Interviewer: The target is a DUF4440 domain-containing protein from Bacteroidota: MKIETVIDAEIELLTAIKKSDVLALETILHDDLLFNMPDGQTITKEFDLQSYRSGKMKIDFLEATDQIVNIIESAAVVAVAVSLKGSYDNNPINGVFKYIRVWKKIGKNLKVIAGSCVQLA

The starting design is a 63-residue minibinder: SEEEEAEYRRARNELLEEFLTAARNGNLERFIEVFKELYDLLESEKDKERLEEVFKRRKKEFQ

Here is the predicted structure of the unmutated complex.
């Protein structure tokens, strides 16, 4: 697995998030995904997708910085800071968030299988 | 336009919700019906390829 493939997958994910592209997210997120939110809640793929399908998640600005990618055979661990402006159910969600995401190559596809997020600012 | 793109996304997401709901409920007839409708709606080849992947993967889950 090449680092460029992971960088491109990260761009595709953030683009899908910014556009609320549920079909892209359905293919990018592994069905058994577990993700920890900043408040300590663990969410599933279906919960995450519902926020976009419902139209409640709206992203106005999203910029990734300080990306680190470690390739471990068929898996990749990504650390990245994301500056985000938007709303959830009309409540502002503005800040800088630090993510860990784990990608796994499954067949020809790279899928997010796990992640966590903390708020830095 | 931004409004036209938003309308397309809403229609796409609505059909996608119906598609995935049919899969979750094990409703094979509705699953196939909505696949065809959604496939015809999608404007890009990349989105069509994505939908075909989801269709093949979810269809294997039916009994």
């Amino acid at each position: 697995m090449k680092i460029e493939t992971v960088i491109d997958a990260e761009i595709e994910l953030l683009t899908a998030i910014k556009k609320s592209d549920v079909l892209a997210l359905e293919t990018i997120l592994h069905d058994d995904l577990l993700f920890n939110m900043p408040d300590g809640q663990t969410i599933t793929k279906e919960f995450d997708l519902q926020s976009y399908r419902s139209g409640k998640m709206k992203i106005d600005f999203l910029e990734a910085t300080d990306q680190i990618v470690n390739i471990i055979e068929s898996a990749a661990v990504v650390a990245v800071a994301v500056s985000l402006k938007g709303s959830y159910d009309n409540n502002p969600i503005n800040g800088v968030f630090k993510y860990i995401r784990v990608w796994k190559k499954i067949g020809k596809n790279l899928k997010v299988i796990a992640g966590s997020c903390v708020q830095l600012a | 336009s931004e409004e036209e793109e938003a309308e397309y996304r809403r229609a796409r997401n609505e059909l996608l919700e119906e598609f995935l709901t049919a899969a979750r409920n094990g409703n094979l007839e509705r699953f196939i019906e909505v696949f065809k409708e959604l496939y015809d709606l999608l404007e890009s080849e990349k989105d069509k390829e994505r939908l075909e992947e989801v269709f093949k993967r979810r269809k294997k889950e039916f009994q």

Where do they meet?

Designer: Binder helices 1 and 3 cover the target's hydrophobic Val22 and Leu23 and reach its charged Glu12, Asp21, Glu26, Asp31, Arg53 and Lys111. Residues are the binder's unless I assign them to the target. Every structure and outcome here is computed, with nothing measured in a lab.

Interviewer: Do Glu17 to Trp and Leu20 to Tyr, in helix 1, enhance binding?

Designer: No, predicted binding drops sharply. Glu17 forms a salt bridge with target Arg53, and Leu20 rests against target Glu26. The variant cannot be placed reliably, so lost charge and added bulk are only possible causes.

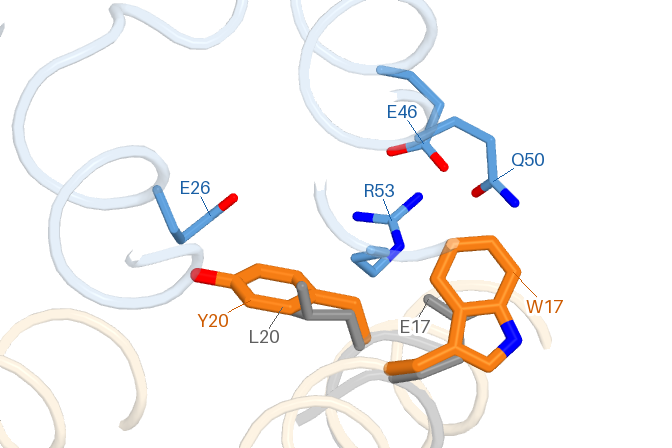
Glu17 to Trp and Leu20 to Tyr, overlaid on the earlier pose near target Glu26 and Arg53, with old side chains gray, new ones orange and target residues blue. Dashes in these pictures mark polar contacts in a single prediction; the text counts only contacts that most of the models share.

Interviewer: How would the binder fare with Leu41 to Phe and Val54 to Thr?

Designer: It is predicted to fare better, and becomes the current lead. In helix 3, Val54 only touches target Glu26, whereas the similarly sized Thr adds a hydrogen bond. Position 41, in helix 2, has no stable target contact either way, but may share the credit.

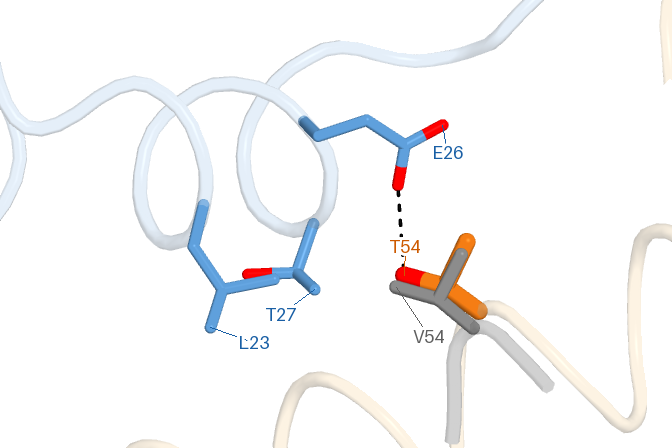
Val54 to Thr beside target Leu23, Glu26 and Thr27.

Interviewer: Do Arg24 to Leu and Leu51 to Phe improve binding?

Designer: No, modelled binding is far worse, with no dependable pose. Leu cannot keep Arg24's salt bridge to target Glu46, and Phe may crowd the spot where Leu51 grazes target Leu23.

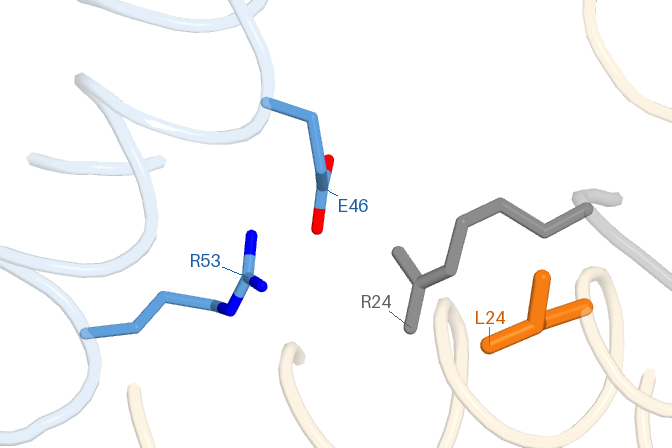
Arg24 to Leu near target Glu46 and Arg53.

Interviewer: What happens to affinity with Leu38 to Met and Asp47 to His?

Designer: Predicted affinity rises, and both are kept. Asp47, in helix 3, lies near the equally negative target Asp21, while His hydrogen-bonds to it and still touches target Leu23. Met38 newly brushes that leucine from helix 2. Either replacement could offset the loss of Lys46's salt bridge to target Glu12.

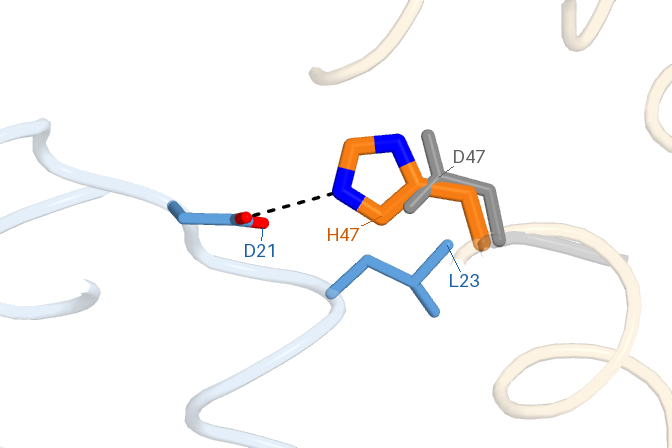
Asp47 to His beside target Asp21 and Leu23.

Interviewer: Do His47 to Asp and Arg50 to Tyr make a stronger binder or a weaker one?

Designer: A much weaker one in the prediction, with no trustworthy placement. Arg50 pairs with target Glu12, lies across target Leu23, Ala24 and Thr27, and hydrogen-bonds to that threonine. A neutral ring probably cannot do all this, though position 47 changes too.

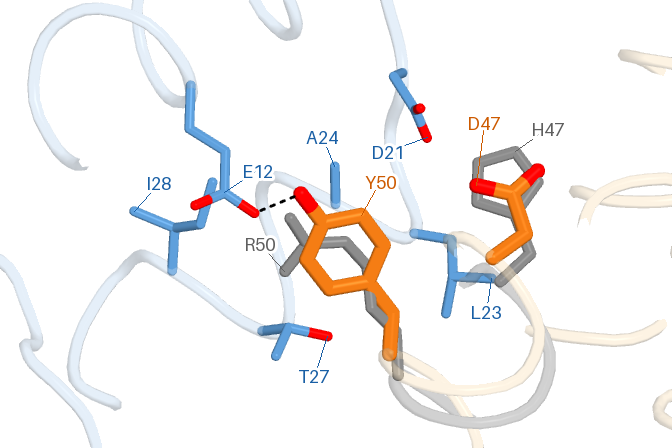
Arg50 to Tyr and His47 to Asp near target Glu12, Asp21, Leu23 and Thr27.

Interviewer: How do Asn13 to Lys and Arg50 to Lys alter recognition?

Designer: Predicted recognition worsens greatly, and the pose is uncertain. Lys50 keeps the charge but lacks arginine's branched hydrogen-bonding tip, which may matter for target Glu12 and Thr27. Asn13 skims target Val22 and Arg53, so Lys13 might also meet repulsion.

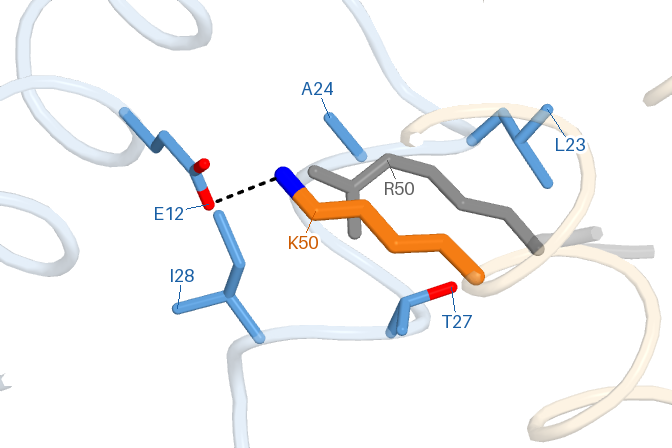
Arg50 to Lys near target Glu12, Leu23 and Thr27.

Interviewer: Do Glu53 to Asp and Arg58 to Lys, in helix 3, enhance binding?

Designer: No, they reduce predicted binding. Asp53 loses the salt bridge to target Lys111. Arg58 pairs with target Glu26 and Asp31, but Lys reaches only the aspartate. With the charges unchanged, reach and shape seem to matter.

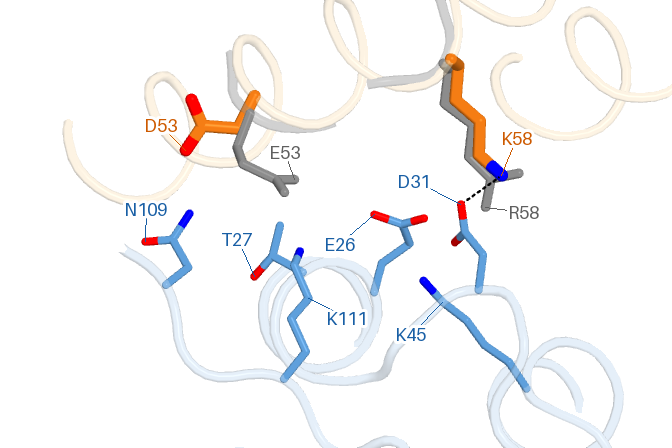
Arg58 to Lys and Glu53 to Asp near target Glu26, Asp31 and Lys111.

Interviewer: How would His47 to Asp fare alone?

Designer: It is predicted to be on par with the current lead, so His stays. The hydrogen bonds from His47 to target Asp21 and from Arg50 to target Thr27 go, perhaps balanced by salt bridges from Arg12 to target Asp21 and Lys46 to target Glu12. This points to Tyr50 as the problem in the earlier pair.

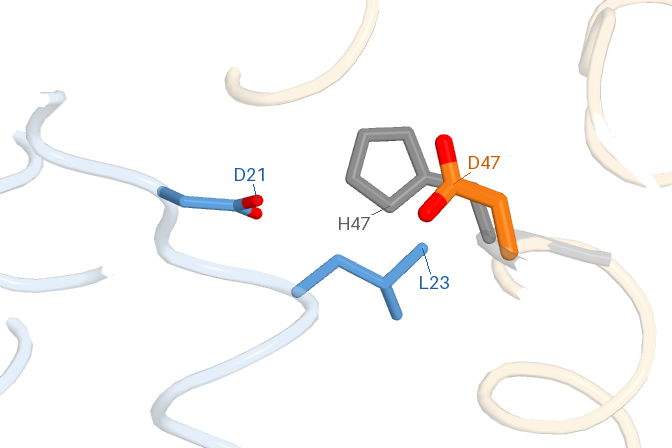
His47 to Asp beside target Asp21 and Leu23.

Interviewer: Do Glu7 to Ala and Ser44 to Thr improve binding?

Designer: Yes, computed binding improves, and both carry forward. Neither position, in helix 1 and a loop respectively, holds a target contact before or after, so the contacts don't explain the gain.

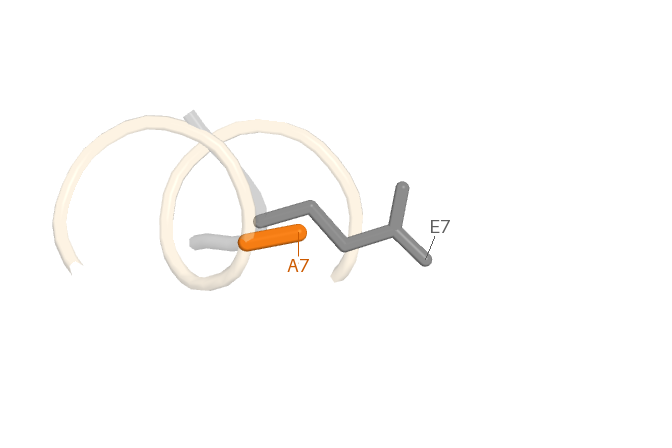
Glu7 to Ala, with no target residue close enough to draw.

Interviewer: What happens to affinity with Arg57 to Ala?

Designer: Expected affinity falls. From helix 3, Arg57 forms salt bridges with target Glu26 and Asp31 and hydrogen-bonds to that glutamate's backbone. Ala does none of this, and Thr54's hydrogen bond also goes. A long positive side chain appears to suit these acids, despite target Lys45 and Lys111 nearby.

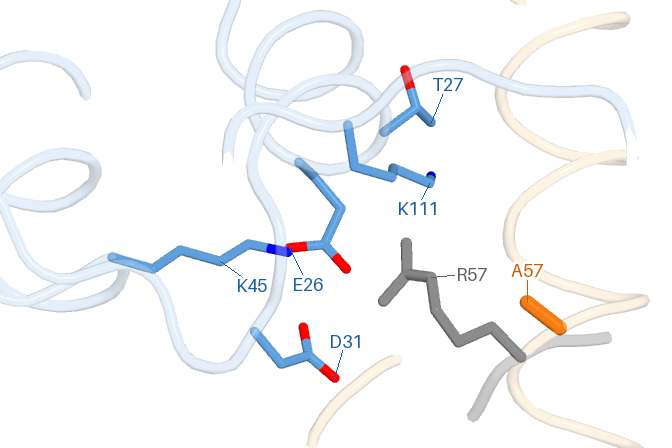
Arg57 to Ala near target Glu26, Asp31, Lys45 and Lys111.

Interviewer: Is the Leu16 to Met design stronger or weaker?

Designer: Stronger, as modelled, and it becomes the current lead. Met keeps Leu's contacts with target Val22 and Leu23 and extends to target Glu26. Its flexibility may help helix 1 settle, since Arg9 now touches target Lys19, Arg12 pairs with target Asp21, and Asn13 hydrogen-bonds to the backbone of target Ser20.

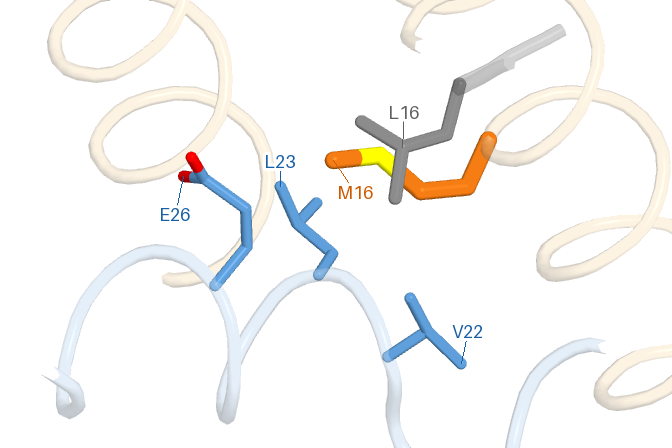
Leu16 to Met beside target Val22, Leu23 and Glu26.

Interviewer: How do Leu20 to Met and Glu53 to Asp alter recognition?

Designer: Computed recognition becomes far worse. Leu20 rests against target Glu26, but Met only grazes target Glu26 and Arg53. The shorter Asp53 again loses the bridge to target Lys111, and Asn13 loses its hydrogen bond to the backbone of target Val22. Either replacement could be responsible.

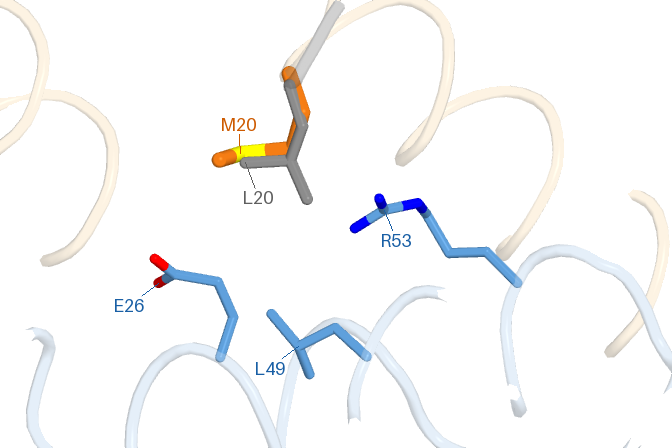
Leu20 to Met near target Glu26, Leu49 and Arg53.

Interviewer: Does Met16 to Lys enhance binding?

Designer: No, it greatly reduces predicted binding, leaving no reliable pose. Met16 lies against target Val22, Leu23 and Glu26. Burying a charge beside the two hydrophobic residues probably costs more than the glutamate could repay.

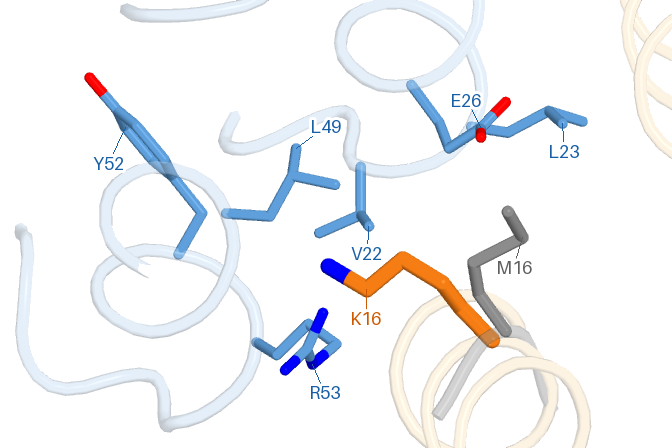
Met16 to Lys, overlaid on the earlier pose near target Val22, Leu23 and Glu26.

Interviewer: How would His47 to Asp fare in the current lead?

Designer: Better, by prediction, so Asp is carried forward. It still touches target Leu23, but trades a hydrogen bond to target Asp21 for a neighbouring like charge, and Arg50 loses its hydrogen bond to target Thr27. The contacts don't explain this gain. The same replacement is neutral in an earlier design, so its effect may depend on the surrounding sequence.

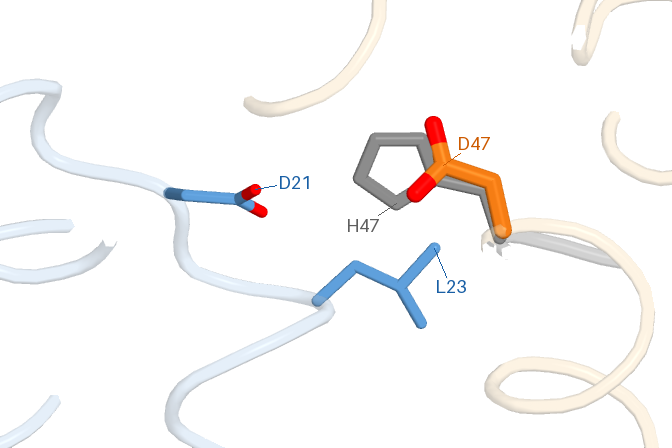
His47 to Asp beside target Asp21 and Leu23.

Interviewer: Does Asn13 to Val improve binding?

Designer: No, it makes modelled binding far worse. Asn13 hydrogen-bonds to the backbone of target Ser20 and Val22, which valine's side chain cannot do. Val makes no lasting contact, and Arg9, Met38 and Thr54 lose interactions too, suggesting that Asn helps position the binder.

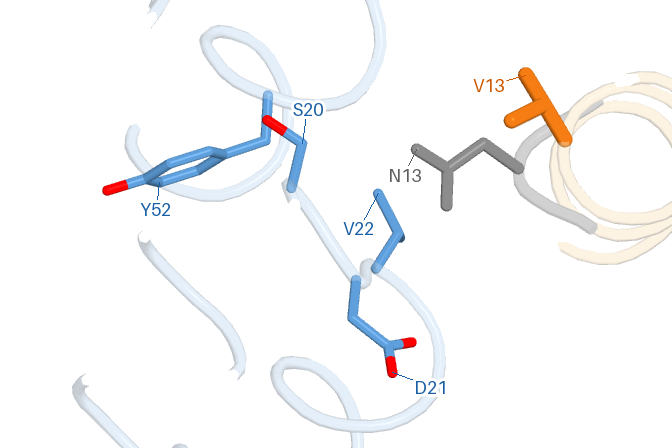
Asn13 to Val near target Ser20, Asp21 and Val22.

Interviewer: What happens to affinity with Glu53 to Asp and Thr54 to Leu?

Designer: Predicted affinity falls steeply. Leu54 touches target Glu26 but lacks the hydroxyl to hydrogen-bond to it. Asp53 gives up target Lys111 and merely brushes target Asn109, while Met38 leaves target Leu23. The two replacements' effects cannot be separated.

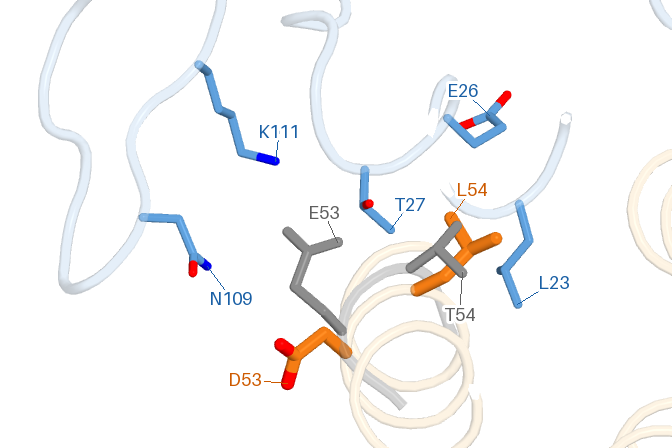
Thr54 to Leu and Glu53 to Asp near target Glu26, Thr27, Asn109 and Lys111.

Interviewer: Which design is best overall?

Designer: The one carrying Glu7 to Ala, Leu16 to Met, Leu38 to Met, Leu41 to Phe, Ser44 to Thr and Val54 to Thr. It has a confidently modelled interface and is predicted to bind far better than the start: SEEEEAAYRRARNELMEEFLTAARNGNLERFIEVFKEMYDFLETEKDKERLEETFKRRKKEFQ

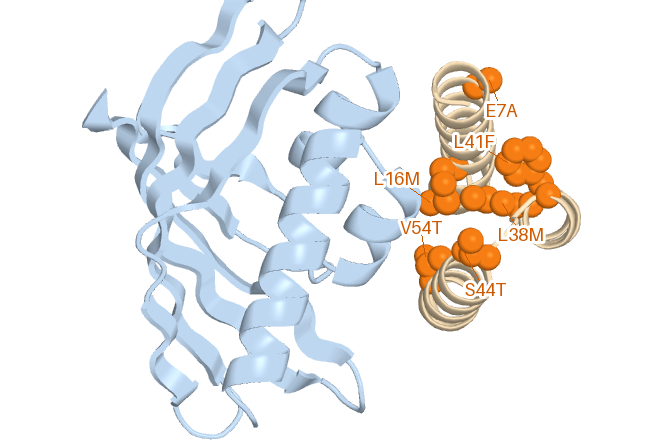
The final complex, with the target pale blue, the binder pale orange and side chains that differ from the start as orange spheres.

Interviewer: What does this target want from a binder?

Designer: The predictions favor hydrophobic cover for target Val22 and Leu23, with flexible Met at 16. They also favor Asn at 13 for hydrogen bonds to the target backbone, and Arg at 57 for target Glu26 and Asp31. Single replacements support all three. Position 47 accepts His or Asp, with Asp ahead in the final setting.

Paired replacements suggest, less firmly, a small hydroxyl-bearing Thr54 for target Glu26, a hydrophobic Leu20, and long charged partners around the edge: Arg50 for target Glu12, Arg58 for target Glu26, Glu53 for target Lys111, Glu17 for target Arg53 and Arg24 for target Glu46.

The predictions argue against Lys at 16, Val at 13 and Ala at 57. Designs that shorten the charged side chains or put aromatic rings at contact positions also fare worse, though always with two replacements at once.